# Reading an antibody interface on a Tox-PL-2 domain

The target was a Tox-PL-2 domain-containing protein from Cyanobacteriota, and the sequence used may cover just one domain of it.

Target sequence: MIPISIEQIYKLKEIIAKYKNLECVECAQAIQDYLVSQRISGKRLKLYTGSGIGRDSYIYDESVSGDAISINGRHQGIMIIIDGVEMIFDNHHPDGVTRNQWLANLLFYNKLYNGQQFQITEEAF

The binder was an antibody Fv with this starting sequence: VH: QVQLVQSGAEVKKPGASVKVSCKASGYTFTSYQINWVRQAPGQGLEWMGEIYALDGFTYYDEKFQGRVTMTRDTSISTAYMELSRLRSDDTAVYYCARTLGRLHPSLAYWGQGTTVTVSS VL: DIQMTQSPSFLSASVGDRVTITCRASQSVENYLAWYQQKPEKAPKRLIYKASTLASGVPSRFSGSGSGTEFTLTISSLQPEDFATYYCQQYYLFSDTFGQGTKLEIK

This is the structural model for those sequences.
């Protein structure tokens, strides 16, 4: 396992800064491509509310005020381990956020009102 | 501070169209949904549809499918409802209303209403 | 389409009475139900959401209960300012419908 350097973390920030809201897939791909080029292992995390339509197709990030960060019930981020901690990077978190905090901040209607959780798919790279 | 201000009263003939505007202030317009609800004289509330201001996606009540069009202009924080092929029974007060929260679809904030009269 | 039926359509009661208004859905709407009060020539005001959650600033004499297909709005001790028409609204998924309304007259 090759640990990520401070310089590589700054490069992730530059990469992520190129992506806007609703571009999580493109951002995740760019992060993954960079990490692979640097021989840094990680996981691509894919979240799904269970519905691509209706009120559950909109995902909100409580740490980011304003607009929904997804309109199709799906969101992605890249997980890497930094100092033994699972850190997530997505198009709204250029500095990273812990996996637990990332999942806690991401809300959709049935999570809030009926206790439903995201369906999570993890793809190692 | 949330405020919804609607366009003024309209008088139309049968067969015409009407477009009512709803200018929002006091919040981030693209983050919430706008609903349209009408009320005929002496009658109850009738939900017409909603628009997601972020992407412009709409859900219309079946009764209005084919006659109603809801749009928005995010540059001026304004939602629009257009009803075509007007009939006398479309005479009503038309309200826009914003949801309570980004994830709370109940209608917390209401415009003042726009009276549309359809008469020959 | 989910139909919402309120009962009664008209209700006359005295100050201090306990008033109950019922709303019935043609199919389950779980707890995605709100109650509104509308006074003459005014826009509606939301009283209750999520079937039983009291909206901010609404007096505690108002309460809501129910789930699935049967819901009630209760005013525990009727006040003169409660003269109004009351509507339920389901907001389950893509479907939104109002009940036909209950006009409450204070004797």
């Amino acid at each position: 396992m090759i640990p990520i350097s401070i310089e590589q973390i700054y490069k992730l920030k530059e990469i992520i800064a190129k992506y806007k809201n609703l571009e999580c897939v493109e951002c995740a791909q760019a992060i993954q491509d960079y990490l692979v080029s640097q021989r840094i292992s990680g996981k691509r995390l894919k979240l799904y509310t269970g519905s691509g339509i209706g009120r559950d197709s909109y995902i909100y990030d409580e740490s980011v005020s304003g607009d929904a960060i997804s309109i199709n019930g799906r969101h992605q981020g890249i997980m890497i381990i930094i100092d033994g901690v699972e850190m997530i990077f997505d198009n709204h978190h250029p500095d990273g956020v812990t996996r637990n905090q990332w999942l806690a901040n991401l809300l959709f209607y049935n999570k809030l009102y009926n206790g439903q959780q995201f369906q999570i798919t993890e793809e190692a790279f | 501070q949330v405020q919804l201000v609607q366009s003024g009263a309209e008088v139309k003939k049968p067969g015409a169209s009407v477009k009512v505007s709803c200018k929002a202030s006091g919040y981030t317009f693209t983050s919430y949904q706008i609903n349209w609800v009408r009320q005929a004289p002496g009658q109850g509330l009738e939900w017409m549809g909603e628009i997601y201001a972020l992407d412009g996606f709409t859900y219309y009540d079946e009764k209005f499918q084919g006659r109603v069009t809801m749009t928005r202009d995010t540059s001026i924080s304004t939602a629009y409802m257009e009803l075509s092929r007007l009939r006398s029974d479309d005479t009503a007060v038309y309200y826009c209303a914003r949801t309570l929260g980004r994830l709370h679809p109940s209608l917390a904030y209401w415009g003042q209403g726009t009276t549309v009269t359809v008469s020959s | 389409d989910i139909q919402m039926t309120q009962s009664p359509s008209f209700l006359s009661a005295s100050v201090g009475d306990r008033v109950t208004i019922t709303c019935r859905a043609s199919q389950s709407v779980e707890n995605y139900l709100a109650w509104y009060q509308q006074k003459p020539e005014k826009a509606p005001k939301r009283l209750i959401y999520k079937a039983s959650t009291l909206a901010s600033g609404v007096p505690s004499r108002f309460s809501g209960s129910g789930s699935g297909t049967e819901f009630t709005l209760t005013i525990s001790s009727l006040q003169p300012e409660d003269f109004a028409t009351y509507y339920c609204q389901q907001y389950y998924l893509f479907s939104d419908t109002f009940g036909q309304g209950t006009k409450l007259e204070i004797k």

The site combined loop residues, including Y58, Y60, G66, D67 and I71, with helical ones such as R55, Y109, Y113 and N114. Target residues appear here without a prefix, while antibody residues carry H: or L: for the heavy or light chain, each numbered sequentially.

All structures and outcomes here come from computational predictions assessed at the interface, not from measurements. Each variant was built on the best design so far, called the working design, and compared with it.

## CDR-H1, CDR-H3 and the light-chain loops

The first variant was H:T30K + H:L103V. H:T30, in CDR-H1, hydrogen-bonded to D67, while H:L103, in CDR-H3, nestled among Y60, L107, F108, Y109 and L112. The pair was predicted to bind far worse and was dropped. The antibody could not be placed reliably on the target. Valine may be too short to fill the leucine's hydrophobic niche, though its effect cannot be separated from the lysine's.

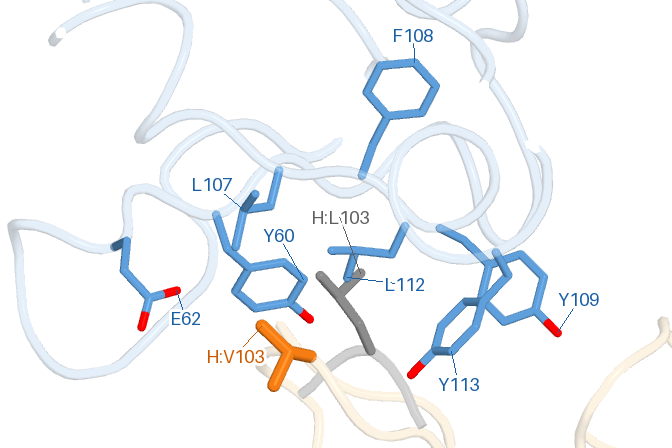
H:L103V with the old side chain in gray, the new one in orange, and target residues including Y60, F108, Y109 and L112 in blue. In every panel, a dashed line is a polar contact in that particular model; the text follows the consensus of the predictions, so the two can differ.

Next came H:R102H + L:E30S. H:R102 lay against Y60, bonded to it through its own backbone, and also hydrogen-bonded to the backbone of G66. L:E30, in CDR-L1, only grazed N114. This variant underperformed badly in silico and was set aside. No trustworthy binding geometry emerged. Histidine lacks arginine's reach, which is one possible reason, but neither change was tested alone.

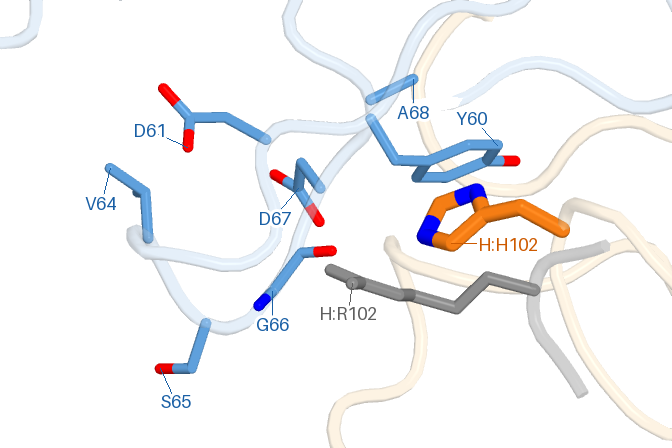
An overlay of H:R102H beside Y60, V64, G66 and D67.

H:S31Y + L:L93W introduced large aromatic side chains. H:S31 sat against G66 and hydrogen-bonded with G66 and D67, and the backbone of L:L93, in CDR-L3, bonded to R55. The changes were predicted to impair binding severely, so the starting design stayed. The modelled complex was too uncertain to read, although a tyrosine could plausibly crowd the loop that serine approached so closely.

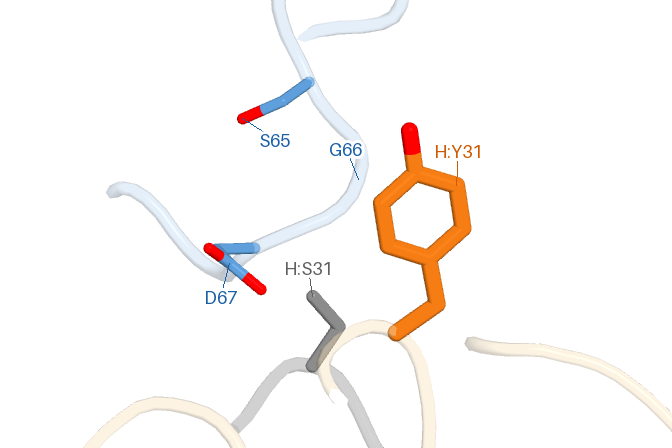
H:S31Y next to S65, G66 and D67.

L:E30N replaced the glutamate at the fringe of N114 with a shorter, neutral amide. It outperformed the start in silico and became the working design. The asparagine still only brushed N114, so the local contacts do not explain the gain. Elsewhere, H:D55 settled against Y58 and the L:Y91 backbone bonded to Y109, while H:H104 lost its hold on Y113 and L:Y32 its packing against Y109. Removing the charge may have let the antibody seat itself differently.

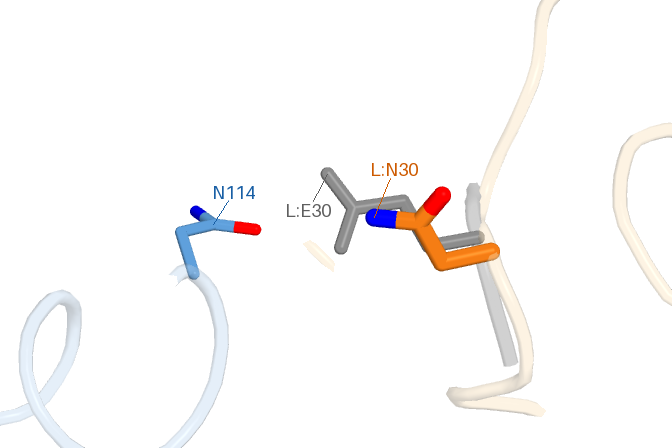
An overlay of L:E30N near N114.

## Around the target's tyrosines

In CDR-H2, H:Y52L put a leucine in place of the ring that rested against Y58. This single change was predicted to be very harmful and was not kept. It left no dependable model of the complex. Since leucine is also hydrophobic, the result suggests that tyrosine's flat shape, or perhaps its hydroxyl, mattered here.

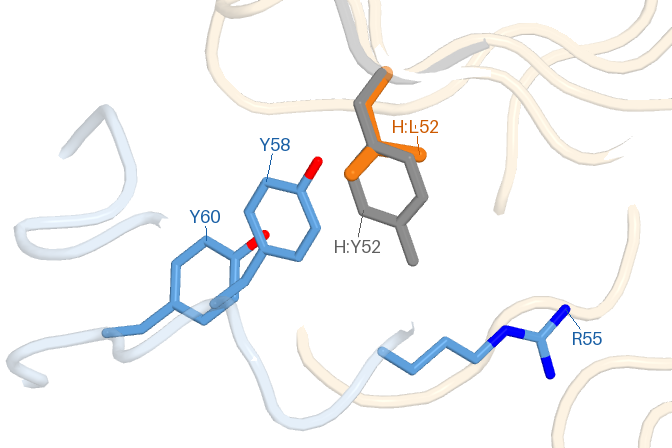
An overlay of H:Y52L with R55, Y58 and Y60.

H:L103D + L:Y91K added a charge to each chain. H:L103 occupied its niche between Y60 and the L107 to L112 stretch, with a backbone hydrogen bond to Y113, and the L:Y91 backbone bonded to Y109. Predicted binding was far worse, and the working design stood. No new contacts could be assigned with confidence. Burying a carboxylate among hydrophobic groups is usually costly, which makes the aspartate a likely culprit, though the lysine may have contributed.

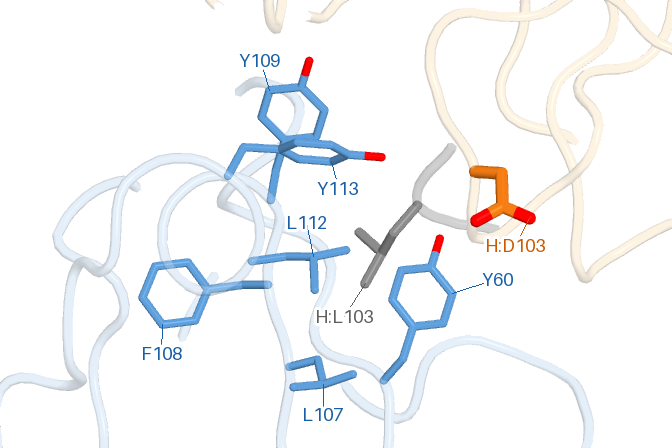
An overlay of H:L103D among Y60, L107, F108, Y109, L112 and Y113.

L:Y32L + L:F94E removed aromatic rings from CDR-L1 and CDR-L3. L:Y32 leaned on Y113 and hydrogen-bonded to its backbone, while L:F94 used its own backbone to bond to R55. Together the changes were predicted to improve binding, and both were carried forward.

The leucine contacted Y109 as well as Y113, and the glutamate lay along G54 and R55, bonding to the R55 backbone. The backbones of L:Y91 and L:Y92 also gained bonds to R55, although H:E50 lost its salt bridge to that residue. A better fit of CDR-L3 around the arginine may explain the gain, but the credit belongs to the pair.

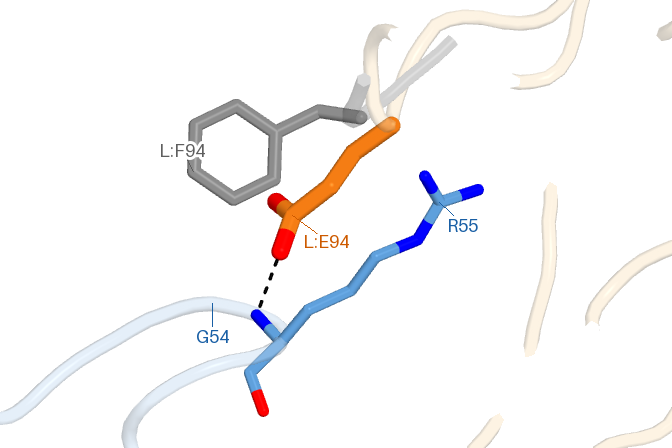
L:F94E alongside G54 and R55.

## The rim of CDR-H1

H:T28N altered a threonine that made only glancing contact with D67. The change was predicted to be harmless but no help, and it was not adopted. The asparagine skimmed G66 and D67, probably too loosely for a swap between small polar side chains to matter.

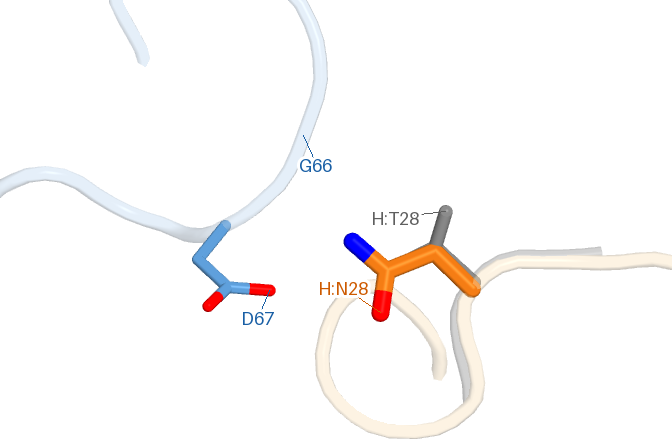
H:T28N near G66 and D67.

## CDR-H2, CDR-L3 and the surface from G54 to Y58

H:D55Y enlarged a CDR-H2 residue that hydrogen-bonded to Y58 and fitted against both Y58 and I71. The variant was predicted to bind much worse and was discarded. Its position on the target was unresolved. A bulky ring may simply not fit where the short aspartate did.

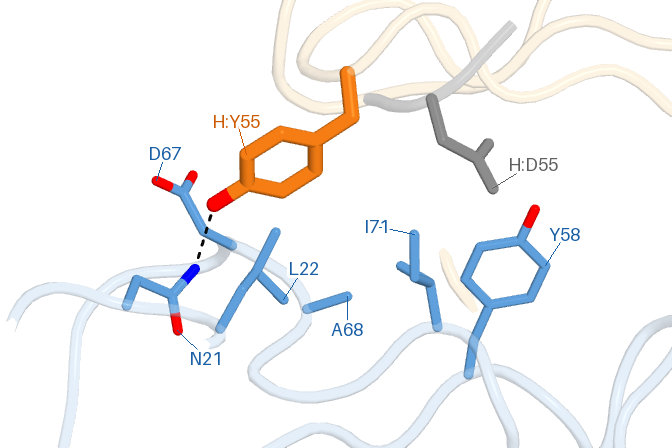
H:D55Y with nearby target residues, including Y58, D67, A68 and I71.

H:Y52E + L:E94N changed both the tyrosine resting on Y58 and the glutamate lying along G54 and R55. In silico, the pair underperformed by a wide margin, and neither change was retained. With no reliable structure to inspect, loss of the ring is a reasonable suspect given H:Y52L, but this variant could not apportion the blame.

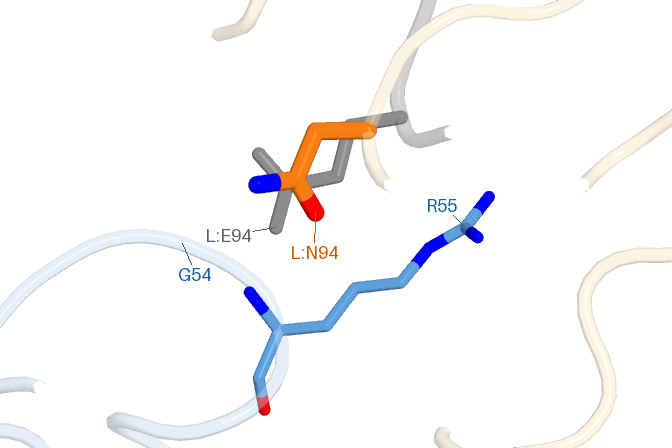
An overlay of L:E94N beside G54 and R55.

H:F57Y + H:H104E involved residues in only faint contact with the target: H:F57 near G54 and Y58, and H:H104, over in CDR-H3, near Y113. The combination was predicted to be helpful and became the working design. The new tyrosine pressed against G54 and Y58, and the glutamate hydrogen-bonded to Y113, as suits a carboxylate near a tyrosine hydroxyl. Either or both may have outweighed the losses elsewhere: H:P105 no longer packed against R55, and L:E94 gave up its G54 contact and its bond to the R55 backbone.

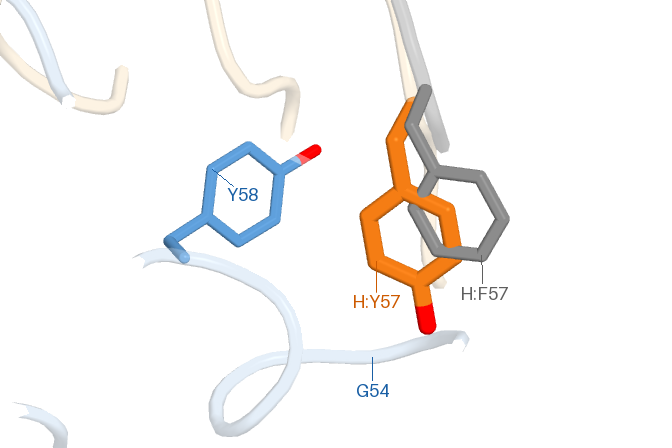
H:F57Y next to G54 and Y58.

H:Y52E was then tried alone, again replacing the ring that lay against Y58. It was predicted to impair binding sharply, so the tyrosine stayed. The glutamate still touched Y58, but neighboring contacts slipped: H:Q33 with Y60, H:D55 with I71, and H:Y57 with G54. New ones, including a salt bridge from H:E50 to R55, apparently did not compensate. The tyrosine may help position the residues around it as well as meeting the target itself.

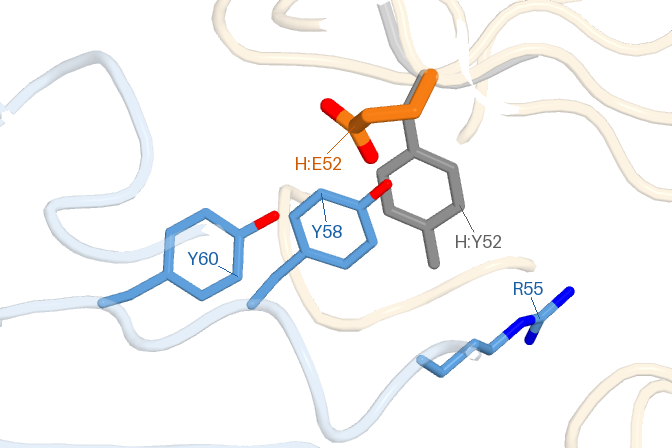
H:Y52E with R55, Y58 and Y60.

L:D96L made an acidic CDR-L3 position hydrophobic. The aspartate had formed a salt bridge with R55 in the starting design, but had no consistent target contact in the working design. Predicted binding was about the same, and the change was left out. Leucine came only just within reach of R55, suggesting that this position contributed little in that setting.

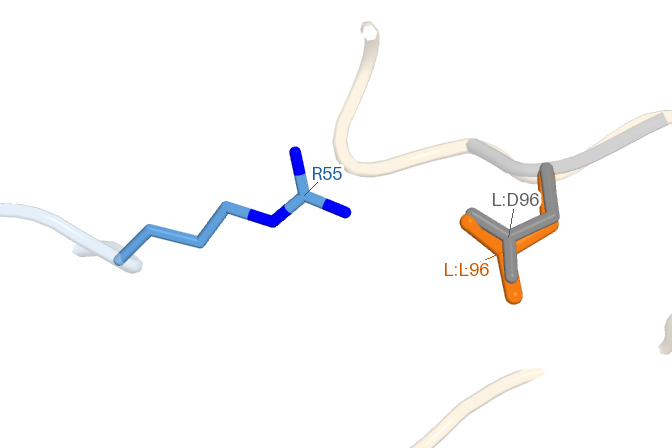
L:D96L near R55.

H:D55S + L:E94N swapped acidic side chains for smaller, neutral ones. H:D55 bonded to Y58 and lay against Y58 and I71, while L:E94 rested on R55. The variant underperformed heavily in silico and was dropped. Serine kept the hydrogen bond and the I71 contact but lost the packing against Y58, and asparagine only skirted I53, G54 and R55. H:S31 also lost part of its grip on G66 and D67. This loosening may have cost more than was recovered by new salt bridges from H:E50 and L:D96 to R55.

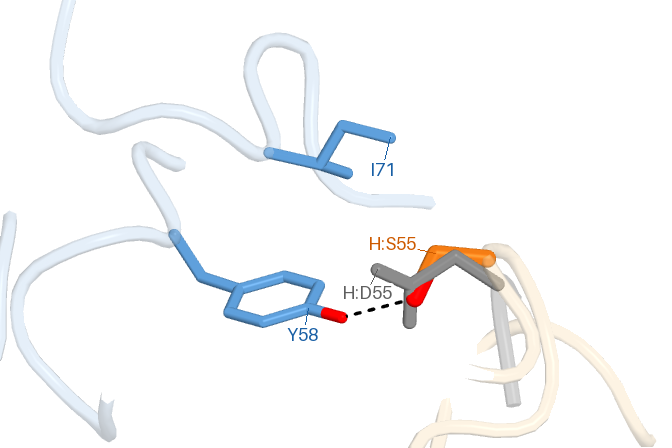
H:D55S beside Y58 and I71.

H:Y52M + H:D55S changed both the ring that met Y58 and the aspartate that engaged Y58 and I71. These changes were predicted to be strongly harmful, leaving the working design in place. Methionine still touched Y58, and serine still bonded to Y58 and touched I71. However, H:Y57 lost its packing against G54 and Y58, and H:R102 its bond to the V64 backbone, even as H:P105 and L:E94 regained contacts. The CDR-H2 side chains seem to fit as a group, though neither change was isolated.

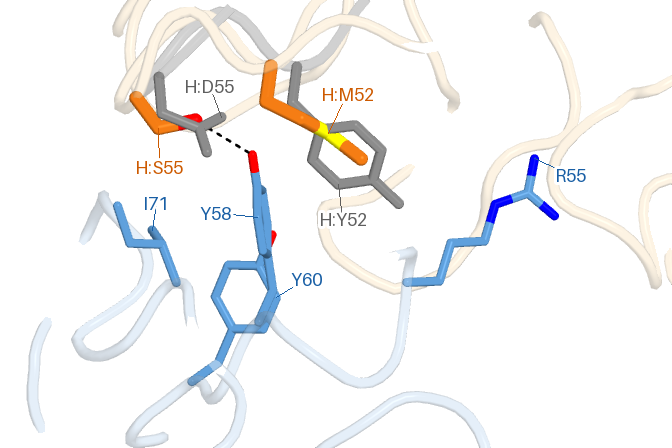
H:Y52M + H:D55S with R55, Y58, Y60 and I71.

## The interface as a whole

The best design overall carried H:F57Y + H:H104E + L:E30N + L:Y32L + L:F94E. It was predicted to bind far better than the start, and its interface was modelled with confidence.

Final sequence: VH: QVQLVQSGAEVKKPGASVKVSCKASGYTFTSYQINWVRQAPGQGLEWMGEIYALDGYTYYDEKFQGRVTMTRDTSISTAYMELSRLRSDDTAVYYCARTLGRLEPSLAYWGQGTTVTVSS VL: DIQMTQSPSFLSASVGDRVTITCRASQSVNNLLAWYQQKPEKAPKRLIYKASTLASGVPSRFSGSGSGTEFTLTISSLQPEDFATYYCQQYYLESDTFGQGTKLEIK

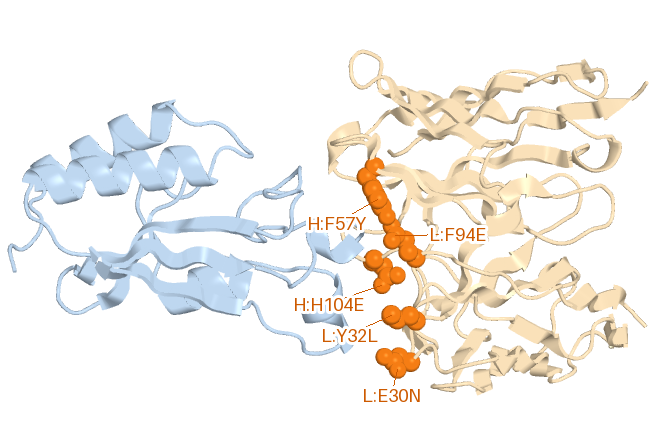
The whole final complex, with the target in pale blue, the binder in pale orange, and side chains that differ from the start as orange spheres.

Against this target, the predictions favor a closely fitted CDR-H2 around Y58 and I71. The clearest evidence, from single changes, supports tyrosine at H:52 and a compact aspartate at H:55. Paired changes suggest also keeping small hydroxyl side chains at H:30 and H:31 for G66 and D67, a long arginine at H:102 across Y60, and leucine at H:103 in the hydrophobic niche.

Around that core, the predictions favor a neutral amide at L:30, which hydrogen-bonded to N114 in the final model. They also favor tyrosine at H:57 together with a glutamate at H:104 facing Y113, and leucine at L:32 together with a glutamate at L:94 beside R55. H:28 and L:96 each tolerated the one change tried.

The changes to avoid, by these predictions, are removing the ring at H:52 and adding bulk at H:55, and probably also shrinking H:55, enlarging H:31, or shortening or charging H:103. Extra salt bridges to R55 did not rescue variants that had lost their fit elsewhere.